Following a minibinder through mutations at an ACT domain interface

The starting design is a 63-residue minibinder that lays its first strand alongside a strand of its target, with two helices covering the neighboring surface. The target is an ACT domain-containing protein from Eubacterium, possibly just one domain of it.

Target sequence: MALKQLTVFLENKEGHLNDVLKTLADNDVNIIVAALAESADFGILRMIVPEPEKAREILKNADFSAKLTEVLCVSVPHKAGSLAKTLKVLADANVNVEYMYAFSSGINAAAVIKTKNVNVATKVLESEGFEFWDEEKIKDISEQ

Starting binder sequence: SRPVNILFEVKGIPYTLHITDDGLRLTSEDPNADPKEMDRILKFWKDLFDGKVYLSELSKRFN

A model of the two together, with the target as the first chain:
Amino acid sequence: MALKQLTVFLENKEGHLNDVLKTLADNDVNIIVAALAESADFGILRMIVPEPEKAREILKNADFSAKLTEVLCVSVPHKAGSLAKTLKVLADANVNVEYMYAFSSGINAAAVIKTKNVNVATKVLESEGFEFWDEEKIKDISEQ
Amino acid sequence: SRPVNILFEVKGIPYTLHITDDGLRLTSEDPNADPKEMDRILKFWKDLFDGKVYLSELSKRFN
């Protein structure tokens, strides 16, 4: 089950990251997890939020460069090797993982995975008994 | 308000920036994370949010 990641391209200028975060906070958008990656000329802020379409429109109306990116959010129990098992399953199926970031909050832990082969990755992980977080789970976590 | 956590890497070491009403905190669970380097990284983030530096300087200063 694929989710929509909120992806924001950050220009190299003062306060741009802070302005994005403030805009979301001012509009009561909770951020479940954020990951920051950098390129030579841009920062890339990747966020999981409970209402990604609404958040994207909020940011576009404030003149930020935002899009929705299809990702998987896979439950990764707090057991040794759980994340490594997930990655091995995908590698054995020749699923290319473009990037991944993992987070935990209390008893909840998950990995966000970006791949071009979302349908294949979903089927492989389902066949191995992995659980996905859907939008209802994300909303539940945001309200805790 | 709910805290915001930003995950990022410097030289392959993962960090979490915690943004709360009380300020910024930086953590890492990687045993290779050097506390003195973490102090420098946290100061960079404080300067970034004060508008004194650019985001692109994170890579340049710490990679």
């Amino acid at each position: 089950m694929a989710l929509k990641q909120l992806t924001v391209f950050l220009e190299n200028k003062e306060g741009h990251l802070n302005d994005v975060l403030k805009t979301l906070a001012d509009n009561d958008v909770n951020i479940i997890v954020a990951a920051l990656a950098e390129s030579a000329d841009f920062g890339i802020l990747r966020m999981i939020v409970p209402e990604p379409e609404k958040a994207r429109e909020i940011l576009k109306n404030a003149d930020f460069s935002a899009k929705l990116t299809e990702v998987l959010c896979v439950s990764v129990p707090h057991k040794a090797g759980s994340l490594a098992k997930t990655l091995k399953v995908l590698a054995d199926a020749n699923v290319n993982v473009e990037y991944m970031y993992a987070f935990s909050s209390g008893i909840n832990a998950a990995a966000v995975i970006k791949t071009k082969n979302v349908n294949v990755a979903t089927k492989v992980l389902e066949s191995e008994g992995f659980e996905f977080w859907d939008e209802e789970k994300i909303k539940d976590i945001s309200e805790q | 308000s709910r805290p915001v956590n930003i995950l990022f890497e410097v030289k392959g070491i993962p960090y979490t920036l915690h943004i709360t009403d009380d300020g910024l905190r930086l953590t890492s669970e990687d045993p290779n994370a050097d506390p003195k380097e973490m102090d420098r990284i946290l100061k960079f983030w404080k300067d970034l949010f004060d508008g004194k530096v650019y985001l692109s300087e994170l890579s340049k200063r710490f990679n």

Below, target residues are always labelled as such, and all others belong to the binder. N5 and L7 pair the strands through backbone hydrogen bonds with target A34 and L36. The L7 side chain rests on target V33 and A35, V4 meets target I31, and R2 hydrogen-bonds to the backbone of target S142.

From the first helix, W45 covers target L17 and L36, and F49 lies against target L17 and N18. Y54, in the following loop, contacts target N12 and E14. In the second helix, L55 sits on target L10 and L36, S56 hydrogen-bonds to target N12, and both L58 and the backbone of S59 reach target E38.

All structures here are models, and every effect on binding comes from a computed interface score, with no experiment behind it. Each design is made from the best design so far and compared with it.

What does S56E do near the start of the second helix?

Result: The design is predicted to bind worse. Serine makes a hydrogen bond to target N12, which a longer, charged glutamate may be unable to reproduce. The variant cannot be placed reliably on the target, so its contacts are unknown.

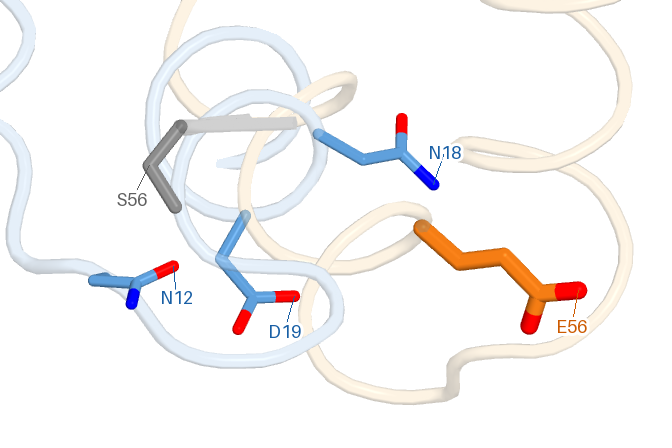
S56E overlaid on the earlier pose near target N12, N18 and D19, with the old side chain gray, the new one orange and target residues blue. Here and below, any dashes link polar atoms that lie close in one sampled model; some don't hold up in repeat predictions, and the text doesn't count them.

How do two loop mutations, R2K and Y54T, fare together?

Result: Predicted binding is reduced. Lysine keeps the charge of R2 but lacks the group that bonds to target S142, while threonine removes the ring lying against target N12 and E14. No dependable arrangement emerges, and either mutation could be responsible.

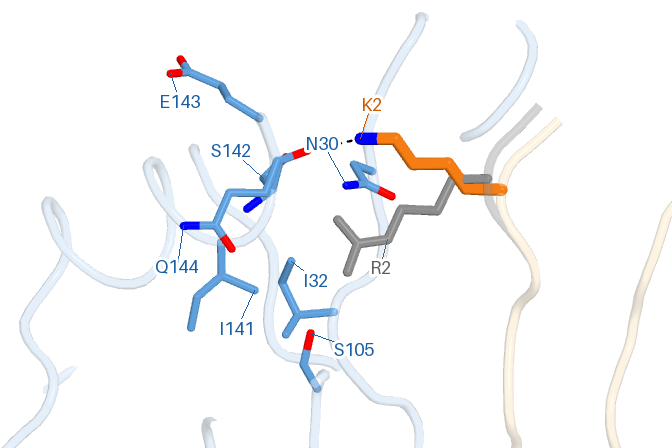
R2K with target N30, S142 and nearby residues.

What if Y54T comes with V53P in the same loop and S59N in the second helix?

Result: This design is far inferior by the score, and its placement is uncertain. V53 has no consistent target contact, but proline could restrict the loop that presents position 54 to target N12 and E14. That possibility cannot be separated from losing the tyrosine or changing the serine beside target E38.

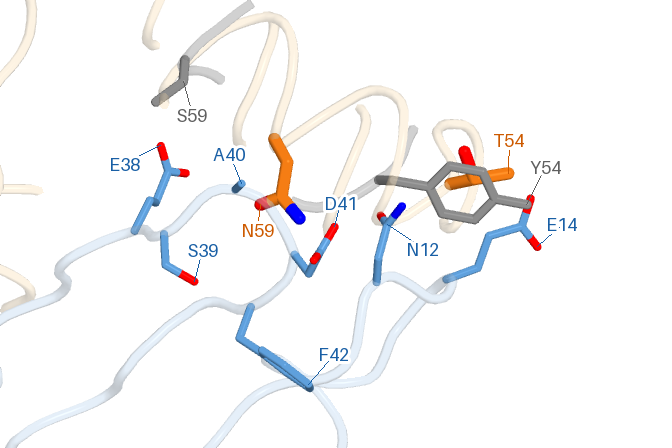
S59N and Y54T overlaid on the earlier pose near target N12, E14 and E38.

How does the second helix respond to L55E?

Result: The variant is expected to be a weaker binder. Leucine meets the nonpolar side chains of target L10 and L36. Burying a carboxylate there would probably cost favorable interactions with water, although the new complex is too uncertain to confirm this.

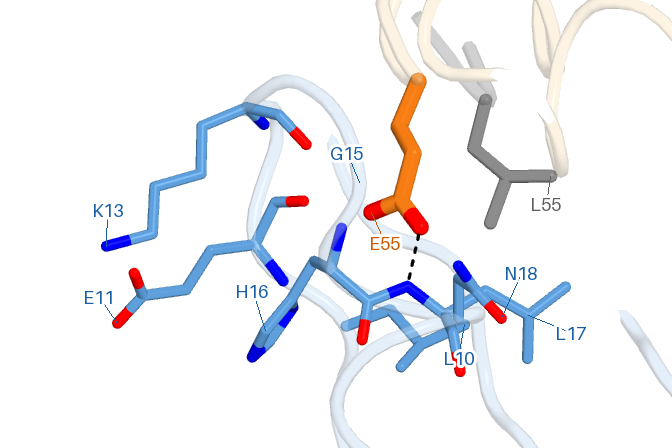
L55E with target L10, K13, L17 and their neighbors.

What about L55F, together with N5D in the first strand?

Result: The pair is inferior by the score, with no trustworthy binding geometry. Phenylalanine remains nonpolar but may fit target L10 and L36 less well than leucine. N5 bonds to target A34 through its backbone, which aspartate could also do, though it adds a charge and generally suits strands poorly. Neither mutation is tested alone.

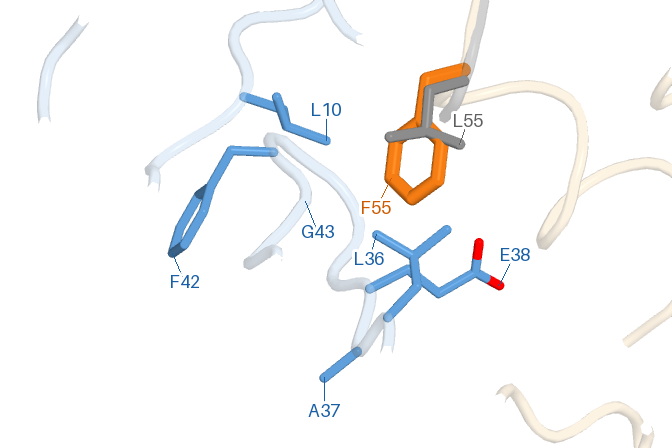
L55F among target residues including L10, L36 and E38.

What follows from I6K and I19F in the first two strands, plus S56D in the second helix?

Result: The design is predicted to bind far worse. I6 lightly contacts target L17, L21, A34 and L36, and I19 just reaches target L21. Charge and bulk could disturb this nonpolar region, while aspartate could upset the S56 bond to target N12. The model leaves the new contacts unresolved.

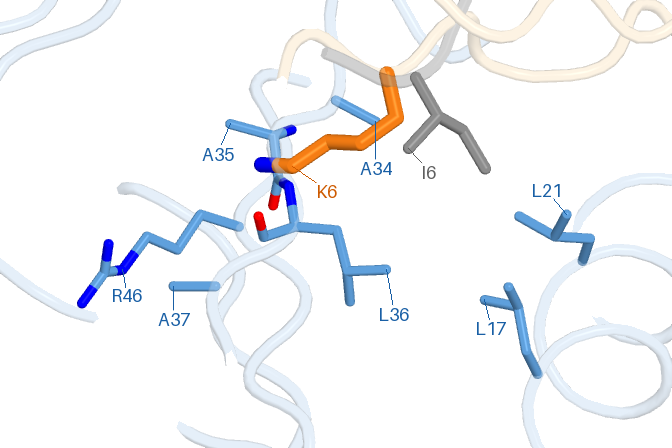
I6K overlaid on the earlier pose near target L17, L21, A34 and L36.

How does R2K combine with the loop mutation G51N and the helix mutation S56Y?

Result: Predicted binding is greatly reduced, and the binder has no well-defined position. The mutations replace side chains that hydrogen-bond to target S142 and N12. G51 only grazes target E14, but glycine may allow a turn that other residues make less easily. The share of each mutation is unknown.

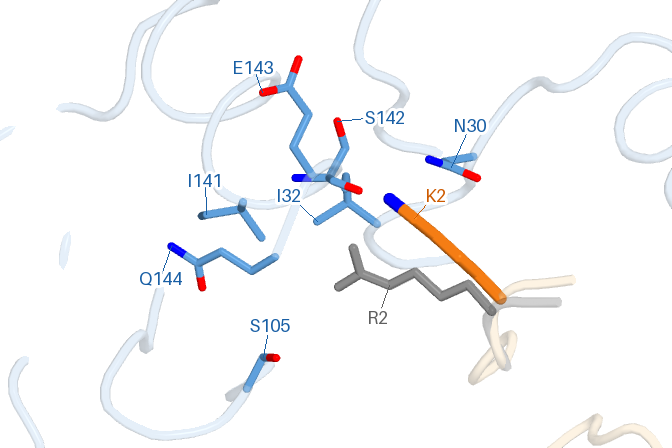
R2K overlaid on the earlier pose near target N30, I141 and S142.

What happens with W45F in the first helix?

Result: The design is predicted to bind far better and becomes the best design so far, so F45 is carried forward. Tryptophan contacts target L17 and L36, whereas phenylalanine keeps only target L36. Losing a contact does not itself explain the gain. One plausible reading is that the smaller ring relieves crowding and lets the surrounding interface settle.

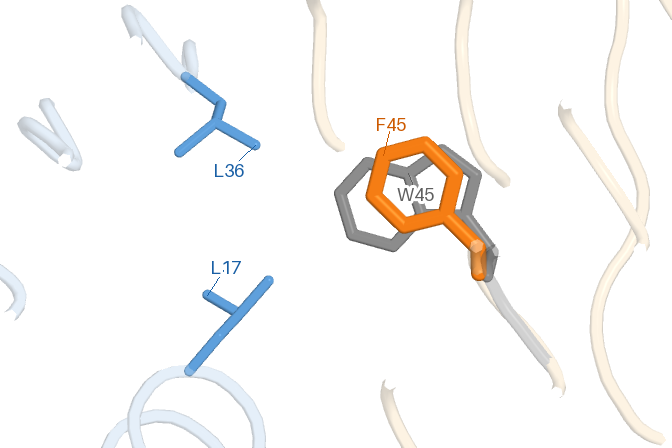
W45F beside target L17 and L36.

With F45 in place, what does F8R do in the first strand?

Result: A much weaker binder is expected. F8 only brushes target L36, yet the arginine variant cannot be positioned with confidence. That light contact hardly accounts for the effect, so the ring may also support the binder's own fold beside the paired strands.

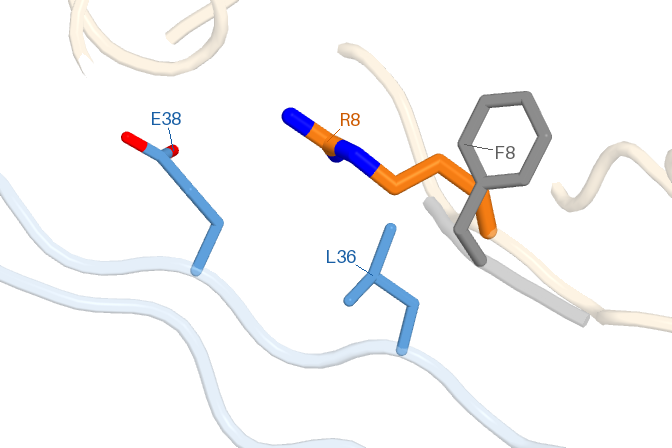
F8R overlaid on the earlier pose near target L36 and E38.

How do the loops respond to R2Y and Y54E?

Result: Predicted binding is reduced. In the best design so far, R2 touches target N30 and bonds to target S142, but tyrosine holds neither contact. E54 gains a hydrogen bond to target N12, loses the contact Y54 has with target K13, and puts negative charge close to target E14. Repulsion, the lost contacts or both may outweigh the new bond and an added contact between F49 and target L21.

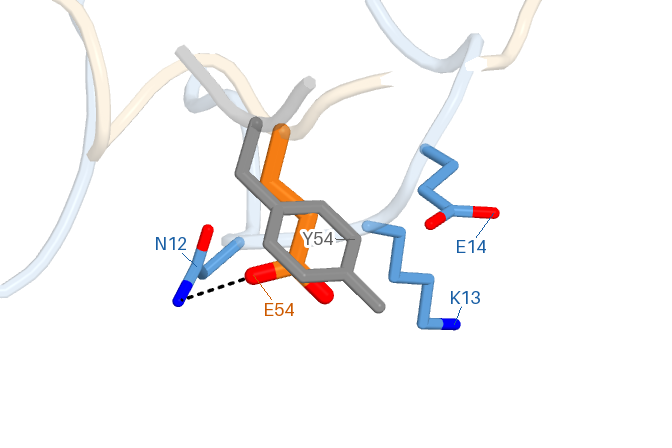
Y54E beside target N12, K13 and E14.

What comes of I6L and F8Q in the first strand, with E29D in a loop?

Result: By the score, this design is far inferior. L6 sits more fully against target A34, A35 and L36, Q8 still skims target L36, and D29 loses a faint contact with target K79. Elsewhere, L7, F49 and S59 gain contacts, so the interface contacts do not explain the decline. As with F8R, a polar residue at position 8 may be costly, but here it is not isolated.

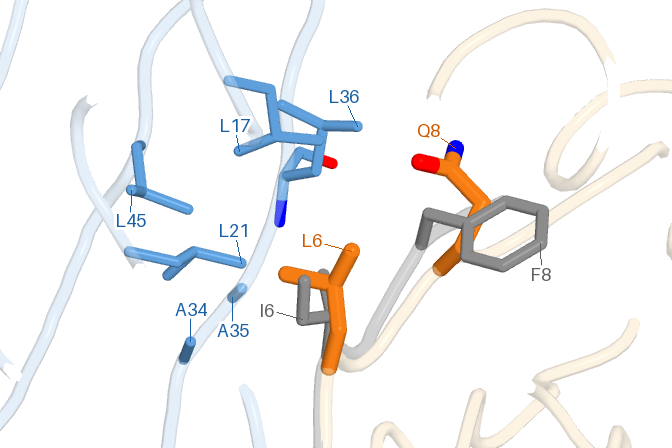
I6L and F8Q with target L17, L21, A34, A35 and L36.

What if the first strand takes L7F and F8W while the second helix takes S59D?

Result: The variant is predicted to bind far worse, and its contacts cannot be assigned. L7 now fits against target V33, A35 and Y101 while its backbone pairs the strands. Larger rings at positions 7 and 8 might obstruct that pairing, and aspartate at 59 might repel nearby target E38.

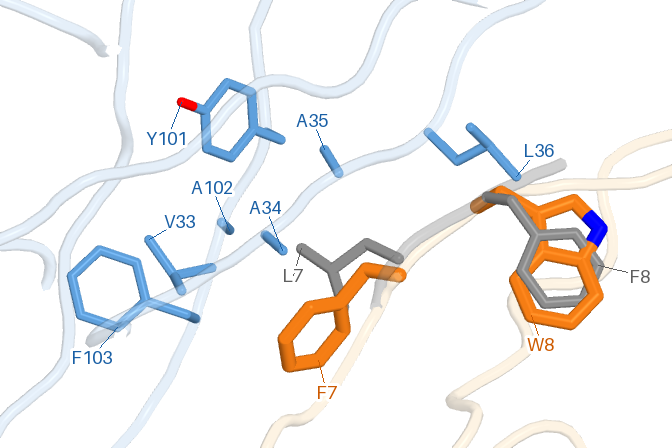
L7F and F8W near target V33, A35, L36 and Y101.

What is the effect of L55P in the second helix?

Result: Predicted binding is sharply reduced, with no reliable model of the complex. Proline constrains the backbone and probably cannot reach across target L10 and L36 as leucine does. Together with the glutamate and phenylalanine designs, this suggests that both shape and nonpolar character matter here.

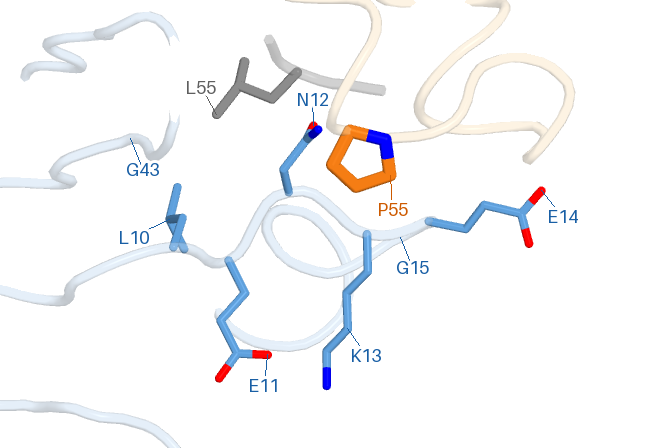
L55P overlaid on the earlier pose near target L10, N12 and G43.

How does F49M in the first helix fare with Y54K in the adjoining loop?

Result: This design is superior by the score, and both mutations join F45 in the best design so far. M49 keeps the contacts with target L17 and N18 and adds a backbone hydrogen bond to the latter. K54 stays against target N12 and E14 while losing target K13, and S59 gains a hydrogen bond to target E38. Lysine may complement the charge of target E14, consistent with the decline when glutamate is tried at 54, but neither mutation can take sole credit.

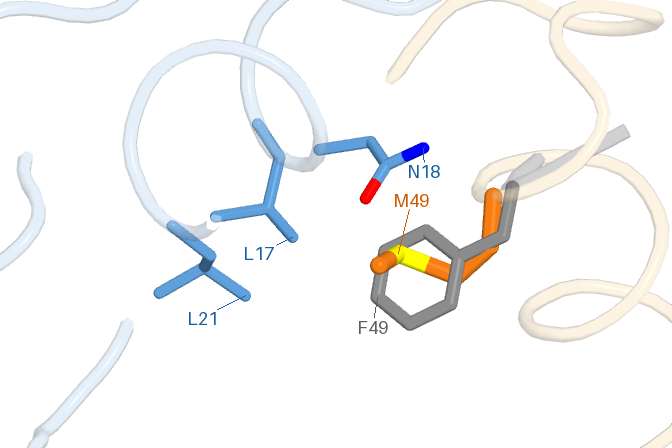
F49M beside target L17, N18 and L21.

What does S59N do on its own in the second helix?

Result: Predicted binding is essentially unchanged, and serine stays. Serine bonds to target E38 through both backbone and side chain, while asparagine retains only the backbone bond. The side-chain bond therefore seems to contribute little in this setting.

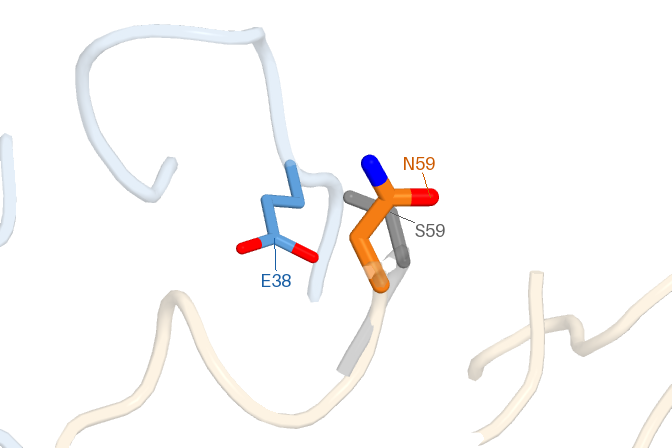
S59N beside target E38.

What about P14H in the second strand, with R40K and I41L in the first helix?

Result: The design is expected to be a stronger binder, and all three mutations are carried into the best design so far. None of these positions holds a lasting target contact before or after, so direct contacts offer no explanation. Replacing a strand proline or adjusting the helix could help the binder present its interface, though the individual effects are unknown.

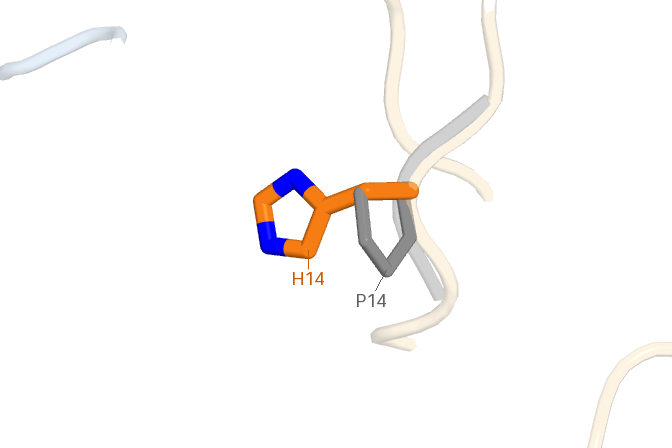
P14H, with no target residue close enough to be drawn.

What happens with G51K in the loop and L58H in the second helix?

Result: The pair is far inferior by the score and is not kept. G51 lightly touches target E14 and G15, and L58 now only just reaches target E38. The variant's placement is unresolved, and such faint contacts explain little. The loop may depend on glycine's flexibility, or leucine may help seat the helix.

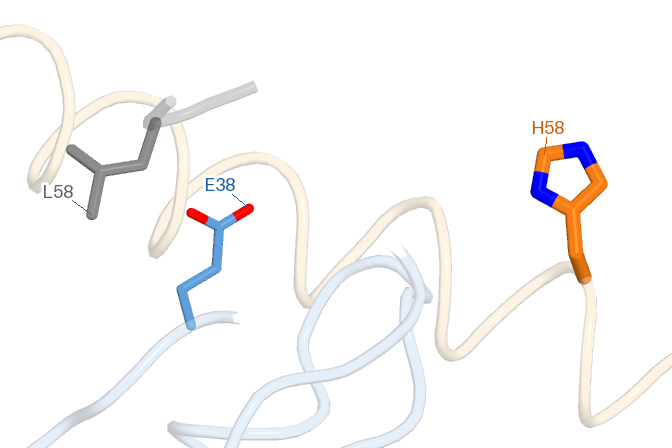
L58H overlaid on the earlier pose near target E38.

The overall best design carries P14H, R40K, I41L, W45F, F49M and Y54K. It is predicted to bind far better than the starting design, and its interface is modelled with confidence.

Final binder sequence: SRPVNILFEVKGIHYTLHITDDGLRLTSEDPNADPKEMDKLLKFFKDLMDGKVKLSELSKRFN

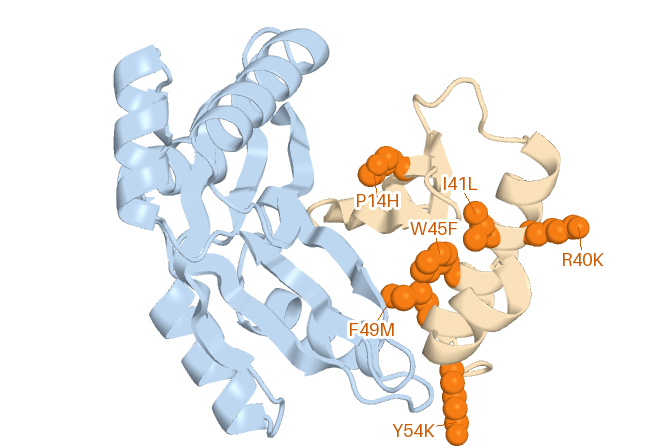
The whole final complex, with the target pale blue, the binder pale orange and side chains that differ from the start as orange spheres.

Against this target, the predictions favor a paired strand flanked by well-fitting nonpolar side chains. The backbone at positions 5 and 7 bonds to target A34 and L36, with V4 on target I31 and L7 on target V33, A35 and Y101. Over target L36, they favor leucine at 55 and phenylalanine at 45, where replacing tryptophan gives the one gain traceable to a single mutation.

Around that center, they favor serine at 56 for hydrogen bonding to target N12, and the combination of methionine at 49, against target L17 and N18, with lysine at 54, beside target N12, K13 and E14. Arginine at 2 remains against target N30, and position 59 accepts serine or asparagine next to target E38. H14, K40 and L41 are favored as a group despite making no regular contact with the target.

The predictions argue against glutamate or proline at 55, glutamate at 56 and arginine at 8. Less directly, since the mutations come in groups, they discourage acidic side chains facing target E14 or E38, extra bulk along the paired strand, and replacing G51. They favor keeping F8 and G51 even though both hardly reach the target, so a light contact should not be taken as freedom to mutate.